# Nanobody mutations at the interface with a CsbD family protein

The target was a CsbD family protein from Guyparkeria.

Target sequence: MSAGRRRLPTMKRAKLHRSSVMKWDHIAGNWRSFIGHAEEYWGKITGDEFAVLEGKKDELIGKIQARYGVSEQEAREQIQEFQKRMKEELGAEGVPKK

Starting nanobody (VHH), numbered sequentially along the chain: QVQLVETGGGLVQAGGSLRLSCAASGSISSIRSMGWFRQAPGKEREFVATIVWSSGNTYYADSVKGRFTISRDNGKNMVYLQMHSLKPEDTAIYYCAASKFIGPERAKFWDYWGQGTQVTVSS

Modelled complex:
Amino acid sequence: MSAGRRRLPTMKRAKLHRSSVMKWDHIAGNWRSFIGHAEEYWGKITGDEFAVLEGKKDELIGKIQARYGVSEQEAREQIQEFQKRMKEELGAEGVPKK
Amino acid sequence: QVQLVETGGGLVQAGGSLRLSCAASGSISSIRSMGWFRQAPGKEREFVATIVWSSGNTYYADSVKGRFTISRDNGKNMVYLQMHSLKPEDTAIYYCAASKFIGPERAKFWDYWGQGTQVTVSS
Repeated sequence: MSAGRRRLPTMKRAKLHRSSVMKWDHIAGNWRSFIGHAEEYWGKITGDEFAVLEGKKDELIGKIQARYGVSEQEAREQIQEFQKRMKEELGAEGVPKK
Repeated sequence: QVQLVETGGGLVQAGGSLRLSCAASGSISSIRSMGWFRQAPGKEREFVATIVWSSGNTYYADSVKGRFTISRDNGKNMVYLQMHSLKPEDTAIYYCAASKFIGPERAKFWDYWGQGTQVTVSS
């Protein structure tokens, strides 16, 4: 009598909303593991300079603005592109290997 | 959606100068940097120079600092590479590239590429 009460499988697992970027809280919580990737994107910022930021997004925004001469809006767009590329490379909850 | 066309390559004697041009067209509003890469036979494509679109800030590979100047034309979608004091080791296909990112030096982070223009420096 149990075969007739099958729960419908969940809908498609992948929903599109916000699936294109890795959340900043995840990056910040693993910041030291992400510094190497950050250096590839913003090569004018050193690893020691990234470490001092401690994953604080507002401080990273300011550093990008100062080093590259771009607006706050442009710096935020760059960080969003970084988050997108990190998800594409590592998945939503991935962490770079040491 | 972004097309890049390089011009200005050619044959030049060592110590000479050459200016490359790159015209960008299409959906260029998303572009944040443009730059030049080069590829010599048997080698991987290497970074040469980049310019941040909004600020005009420039960055160079160590091997070309002091000899090459990247610039852009205000009001046109043109980027230039002025090369001076050319050496035989500068011989390569030079590629114009564009990126949504402001300063990547790795070719894999550049979204759009031209077809390349040959620069040959004879001794």

All structures and effects described here were computed from models of the binding interface, not measured.

## CDR3 and the target's aromatic residues

The first design, Phe101Gln in CDR3, was less likely to bind than the starting nanobody, by the model. The phenylalanine had rested against target Tyr41, Glu81 and Phe82, whereas the glutamine variant could not be placed reliably on the target. A flexible, polar amide was probably a poor substitute for a flat ring beside two aromatic residues. The starting nanobody remained the parent.

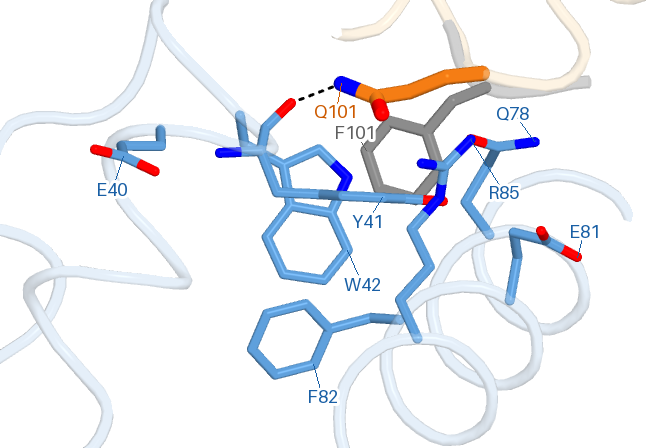
Phe101Gln near target Tyr41, Trp42, Glu81 and Phe82, with the old side chain in gray, the new one in orange and target residues in blue. In every panel, a dashed line is a polar contact in that particular model; some don't hold up in repeat predictions, and the text doesn't count them.

At the next position, Ile102Pro was expected to enhance affinity greatly. The isoleucine had contacted target Tyr68 and Gln78, and proline kept both while adding Trp42. Backbone hydrogen bonds from binder residues 100 and 102 to Gln78 disappeared, and binder Lys100 came close to the like-charged target Arg85. Proline's fit against the aromatic rings, perhaps with a stiffer loop, apparently outweighed these costs. This design became the parent.

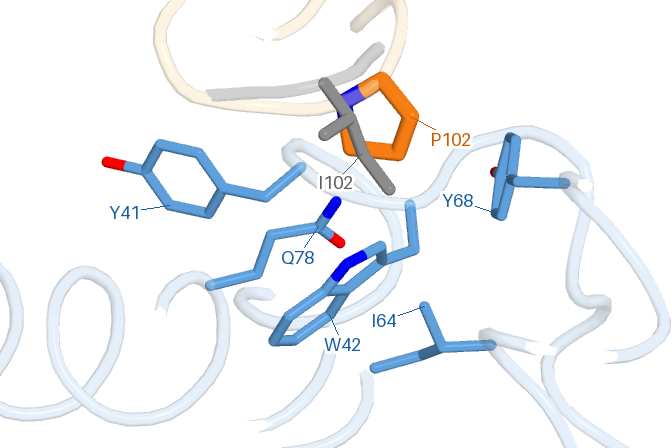
Ile102Pro with target Tyr41, Trp42, Ile64, Tyr68 and Gln78.

## The CDR1 and CDR2 flank

Arg32Trp, in CDR1, made binding much less likely in the model. The parent's arginine lay against target Glu74 and formed salt bridges with both Glu74 and Glu77. With tryptophan, the prediction gave no dependable arrangement of the complex. A bulky, neutral ring presumably could not replace a positive charge facing this acidic stretch of helix.

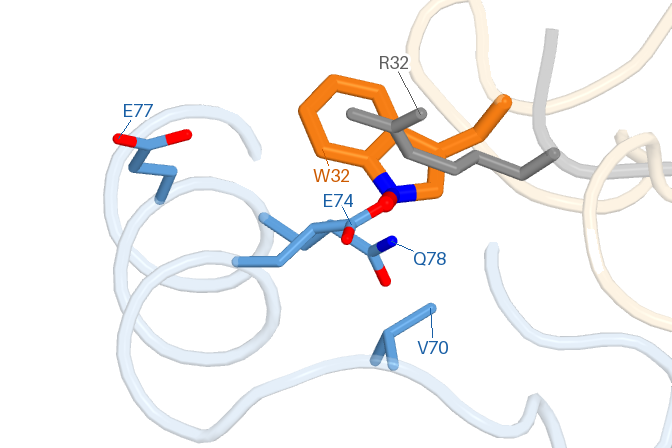
Arg32Trp with target Val70, Glu74, Glu77 and Gln78.

In CDR2, Asn57Val was expected to enhance affinity. Asparagine had made a hydrogen bond to the backbone of target Tyr68, while valine only grazed Arg67 and Tyr68. The contacts did not explain the gain, although they suggested that this hydrogen bond was dispensable. Val57 joined Pro102 in the parent.

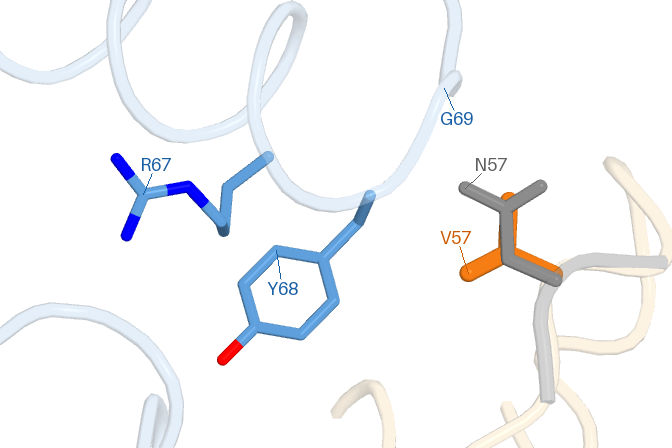
Asn57Val with target Arg67, Tyr68 and Gly69.

Predicted affinity was essentially unchanged by Tyr59Trp, also in CDR2. Tyrosine had pressed against target Lys44 and Tyr68 and hydrogen-bonded to the backbone of Arg67. Tryptophan preserved both packing contacts without the hydrogen bond, so an aromatic surface may have mattered more than the hydroxyl group. The parent kept its tyrosine.

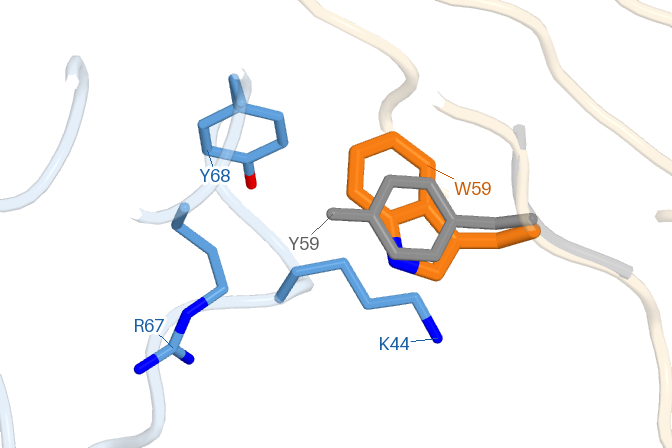
Tyr59Trp with target Lys44, Arg67 and Tyr68.

## Around the target segment from Glu40 to Lys44

The design carrying Gly103Ala in CDR3 was much less likely to bind, by the model. Glycine had no consistent contact with the target, and alanine merely brushed Tyr41, Gly43 and Tyr68. Such light contacts did not account for so large a loss. Glycine can adopt backbone angles that are unfavorable for other residues, and the loop may have needed that freedom, or simply had no room for a methyl group.

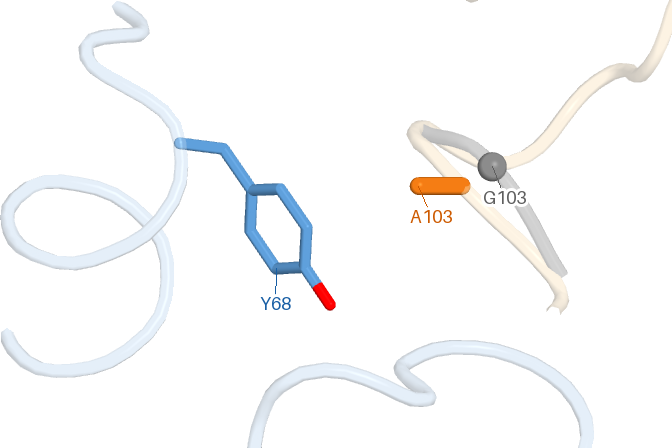
Gly103Ala beside target Tyr68.

Tyr59Lys was expected to reduce affinity. Lysine still lay against target Lys44 but lost the tyrosine's contact with Tyr68 and its hydrogen bond to the Arg67 backbone. The salt bridge from binder Glu105 to Lys44 also disappeared. Since tryptophan had been tolerated without the hydrogen bond, the likelier causes were the missing ring and a new positive charge next to Lys44.

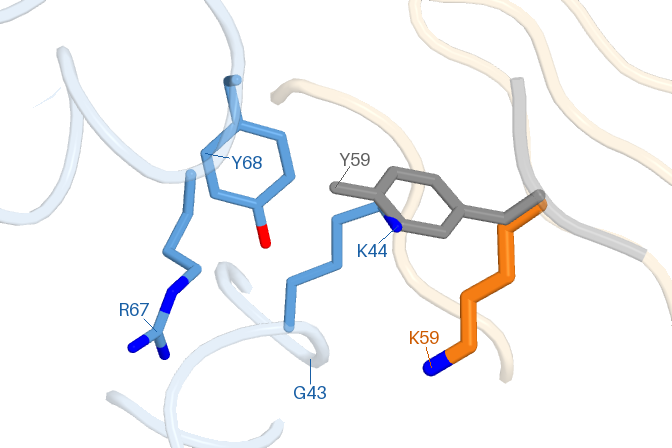
Tyr59Lys with target Gly43, Lys44, Arg67 and Tyr68.

Further along CDR3, Phe109Lys left the modelled likelihood of binding about the same. Like phenylalanine, lysine packed against target Glu40 and Tyr41, and it added salt bridges to Glu40 and Glu89, while binder Arg106 lost its packing with Glu40. The new charge pairs may only have offset the loss of the ring and of that neighboring contact. The mutation was not carried forward.

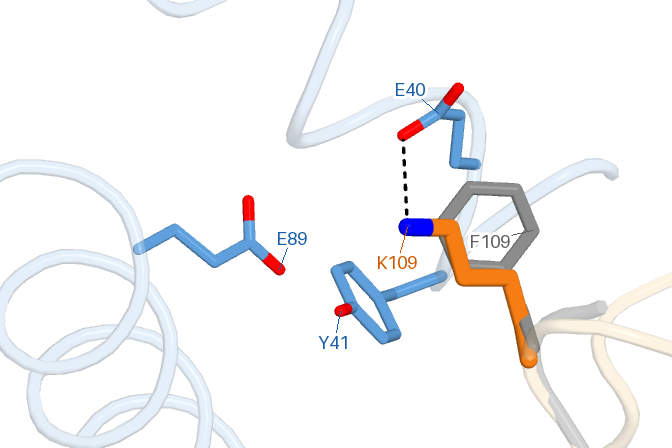
Phe109Lys with target Glu40, Tyr41 and Glu89.

At the same position, Phe109His lowered the expected affinity. Histidine retained the phenylalanine's contacts with target Glu40 and Tyr41 and formed hydrogen bonds to both, so the contacts alone offered no explanation. Possibly its smaller, polar ring provided neither the hydrophobic surface of phenylalanine nor the full charge and reach of lysine. Hydrogen bonds can also bring little net benefit when they replace bonds to water.

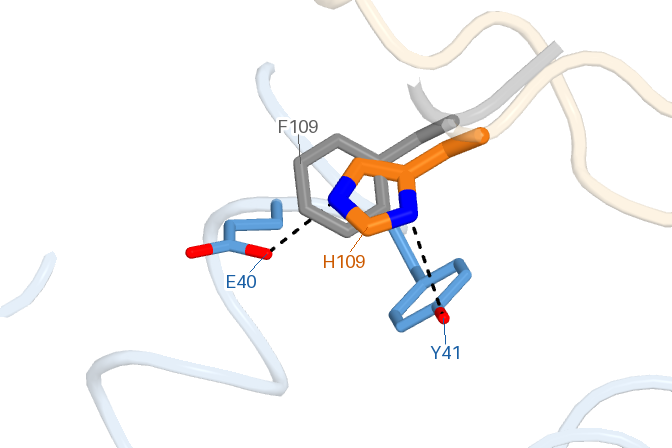
Phe109His with target Glu40 and Tyr41.

## The polar edges and the aromatic center

A large reduction in affinity was expected for Ser55Arg in CDR2. The serine had sat against target Gly69 and hydrogen-bonded to the backbone of Tyr68, but the arginine variant had no well-defined position on the target. Such a close approach to the target's main chain probably left too little space for a long, charged side chain.

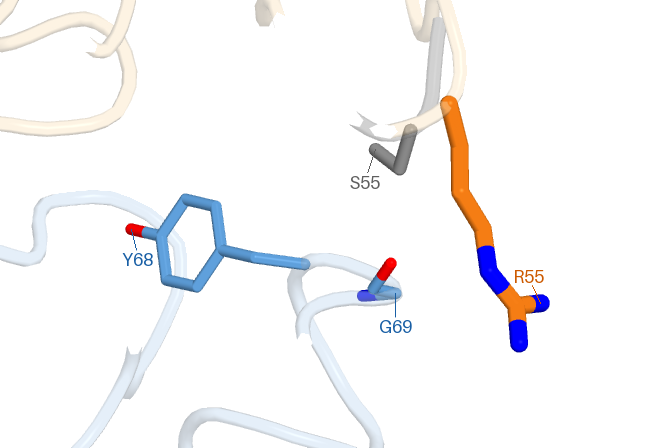
Ser55Arg with target Tyr68 and Gly69.

Asp111Thr, near the end of CDR3, was likewise much less likely to bind in the model. Aspartate had formed a salt bridge with target Arg85, and with threonine the placement of the nanobody became uncertain. A neutral hydroxyl cannot balance an arginine's charge, which may have mattered all the more with the positive binder Lys100 also near Arg85.

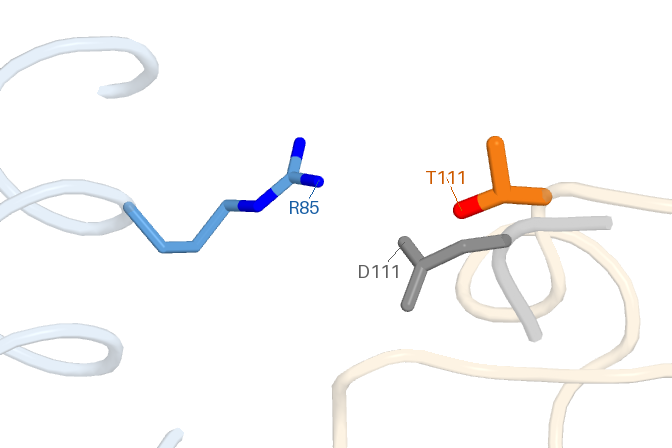
Asp111Thr beside target Arg85.

Phe101Asn was expected to reduce affinity sharply. In this parent, the phenylalanine was surrounded by target Tyr41, Trp42, Glu81, Phe82 and Arg85. As with glutamine earlier, asparagine yielded no trustworthy model of the complex. The two amide substitutions together suggested that this site needed a large, nonpolar side chain to fill it.

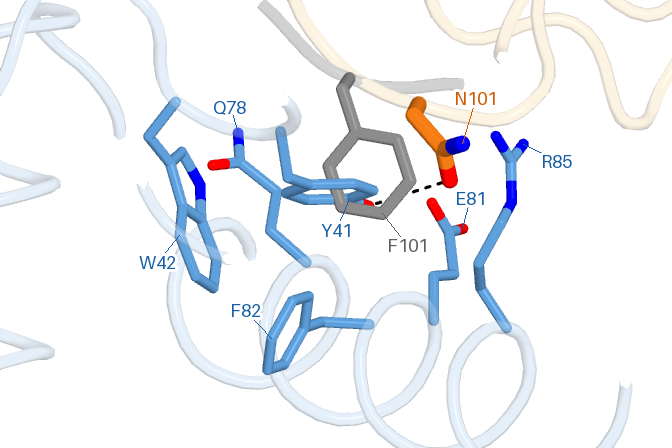
Phe101Asn with target Tyr41, Trp42, Gln78, Glu81, Phe82 and Arg85.

With Ser54Gly in CDR2, binding became much less likely, according to the model. The serine's hydrogen bond to target Glu74 was lost, and glycine hardly reached that residue. A hydroxyl is a good partner for a carboxylate, and this pair probably helped to anchor the loop. Added backbone flexibility could also have contributed.

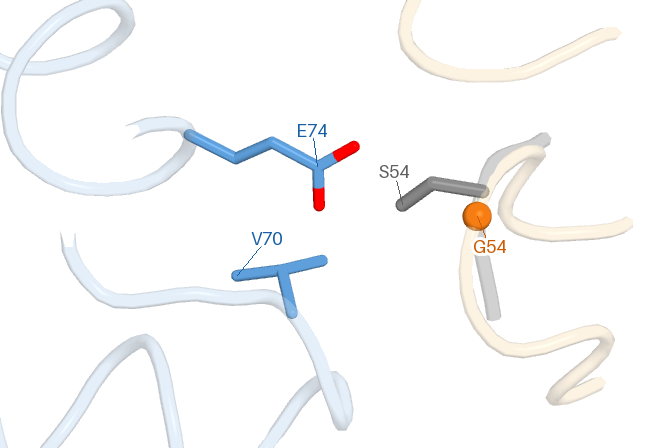
Ser54Gly with target Val70 and Glu74.

## The middle of CDR3

Pro104Leu brought a steep fall in expected affinity. Proline had made only glancing contact with target Glu40 and Tyr41. Leucine packed more fully against Tyr41, but binder Tyr59 lost its hydrogen bond to the backbone of target Arg67. That bond had seemed expendable in the tryptophan design, so its loss was more plausibly a sign of a shifted interface than the cause. Pro104 may have served mainly to shape the loop.

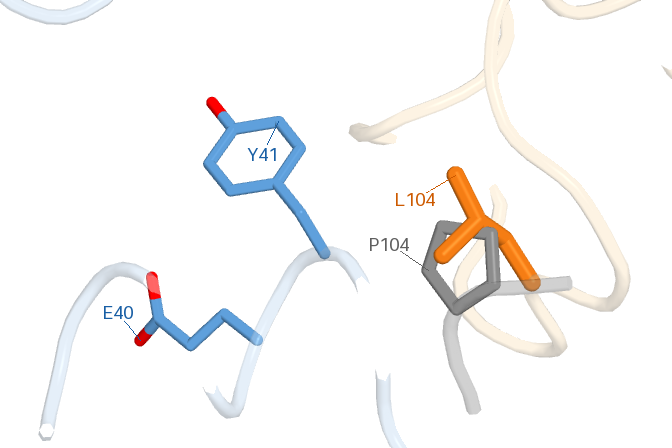
Pro104Leu with target Glu40 and Tyr41.

The neighboring mutation, Glu105Pro, gave a design that was more likely to bind, by the model. Glutamate's salt bridge with target Lys44 gave way to proline's contact with Gly43, and binder Arg106 no longer packed against target Glu40. Salt bridges between flexible side chains often contribute little, and a more rigid loop lying against Gly43 may have been worth more. Pro105 was retained in the new parent alongside Val57 and Pro102.

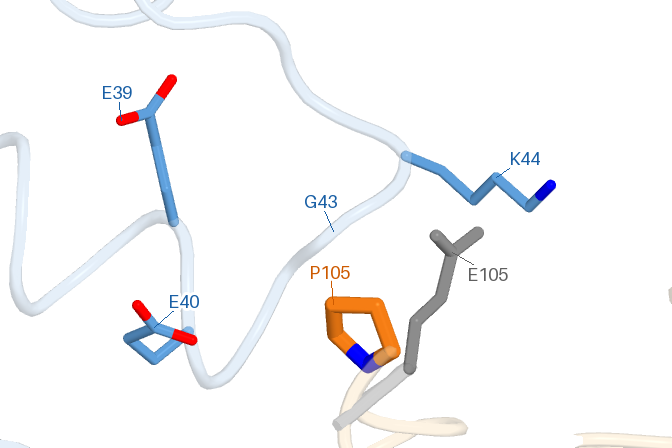
Glu105Pro with target Glu39, Glu40, Gly43 and Lys44.

## Along the target helix from Glu74 to Arg85

Arg32Lys had no appreciable effect on predicted affinity. Lysine reproduced the contacts that arginine made in this parent, lying against target Glu74 and forming a salt bridge with Glu77. Set beside the tryptophan design, this suggested that a positive charge on a long, flexible side chain mattered more than arginine's particular shape. The parent was left unchanged.

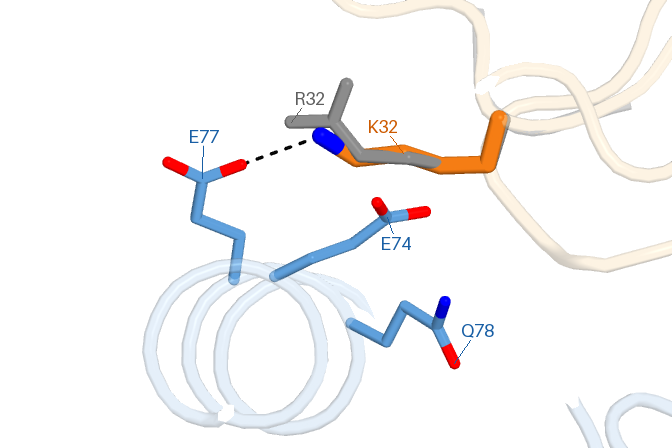
Arg32Lys with target Glu74, Glu77 and Gln78.

The model rated Pro102Ala as much less likely to bind. Of proline's packing partners, target Trp42, Tyr68 and Gln78, alanine kept only Tyr68. It restored a backbone hydrogen bond to Gln78, and binder Arg32 and Phe101 moved into contact with that residue, evidently without making up the difference. Both isoleucine and alanine had made this hydrogen bond but missed Trp42, which pointed to proline's ring and rigidity as the more valuable features.

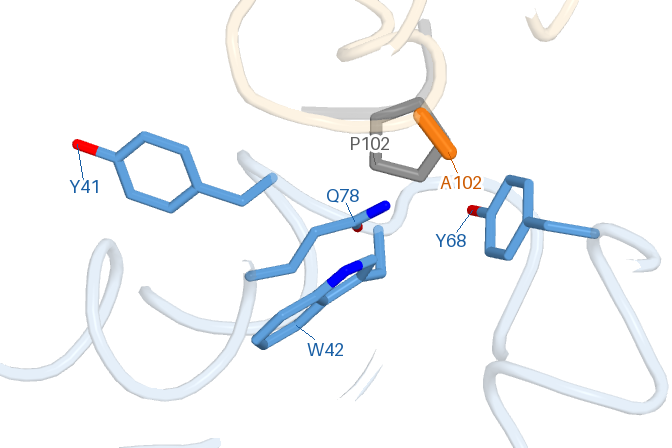
Pro102Ala with target Tyr41, Trp42, Tyr68 and Gln78.

Asp111Glu was expected to reduce affinity. Glutamate formed a salt bridge with target Arg85 just as aspartate had, so the contacts did not reveal the cause. Its extra methylene may have made the pairing less well aligned or more costly to hold in place. Together with the larger loss for threonine, this suggested that both charge and length mattered here.

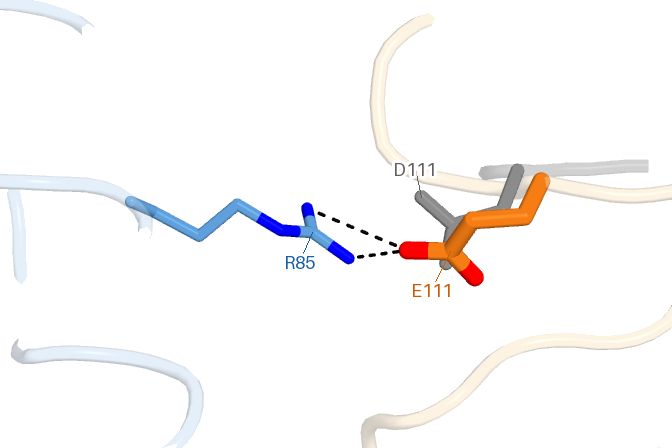
Asp111Glu beside target Arg85.

## The resulting interface

The best design overall combined Asn57Val, Ile102Pro and Glu105Pro. It was expected to have much higher affinity than the starting nanobody, and its interface was predicted with confidence.

Final sequence: QVQLVETGGGLVQAGGSLRLSCAASGSISSIRSMGWFRQAPGKEREFVATIVWSSGVTYYADSVKGRFTISRDNGKNMVYLQMHSLKPEDTAIYYCAASKFPGPPRAKFWDYWGQGTQVTVSS

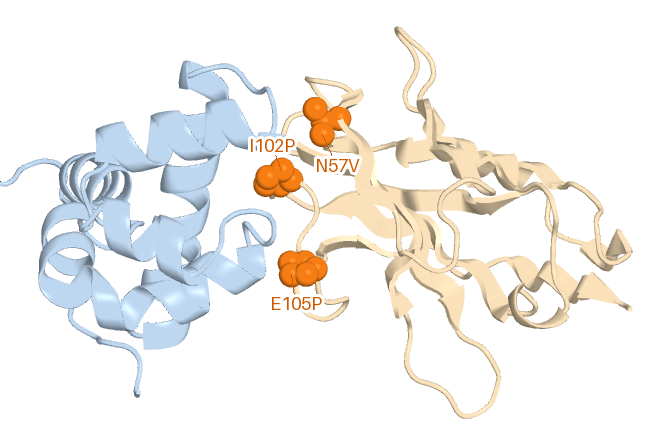
The whole final complex, with the target in pale blue, the binder in pale orange and the side chains that differ from the start as orange spheres.

At the center of the interface, the predictions favored nonpolar rings against the target's aromatic residues. Binder Phe101 packed among target Tyr41, Trp42 and Phe82, and binder Pro102 met Trp42, Tyr68 and Gln78. They also favored Gly103, Pro104 and Pro105 in the adjoining stretch of CDR3, probably for the loop shape these residues supported.

Around this center, the model preferred complementary charges: arginine or lysine at binder position 32, facing target Glu74 and Glu77, and aspartate at 111, facing Arg85. In CDR2 it favored small serines at 54 and 55, which bonded to target Glu74 and the Tyr68 backbone, valine over asparagine at 57, and tyrosine or tryptophan at 59, against Lys44 and Tyr68. Binder position 109, beside target Glu40 and Tyr41, accepted phenylalanine or lysine.

The predictions argued against polar amides at binder position 101, alanine at 102 or 103, leucine at 104, glycine at 54, bulk at 55, lysine at 59, histidine at 109, a longer acid at 111, and removal of the charge at 32 or 111. Added hydrogen bonds or salt bridges were no guarantee of a better design, since each of the three retained mutations gave up such a contact and still raised the expected affinity.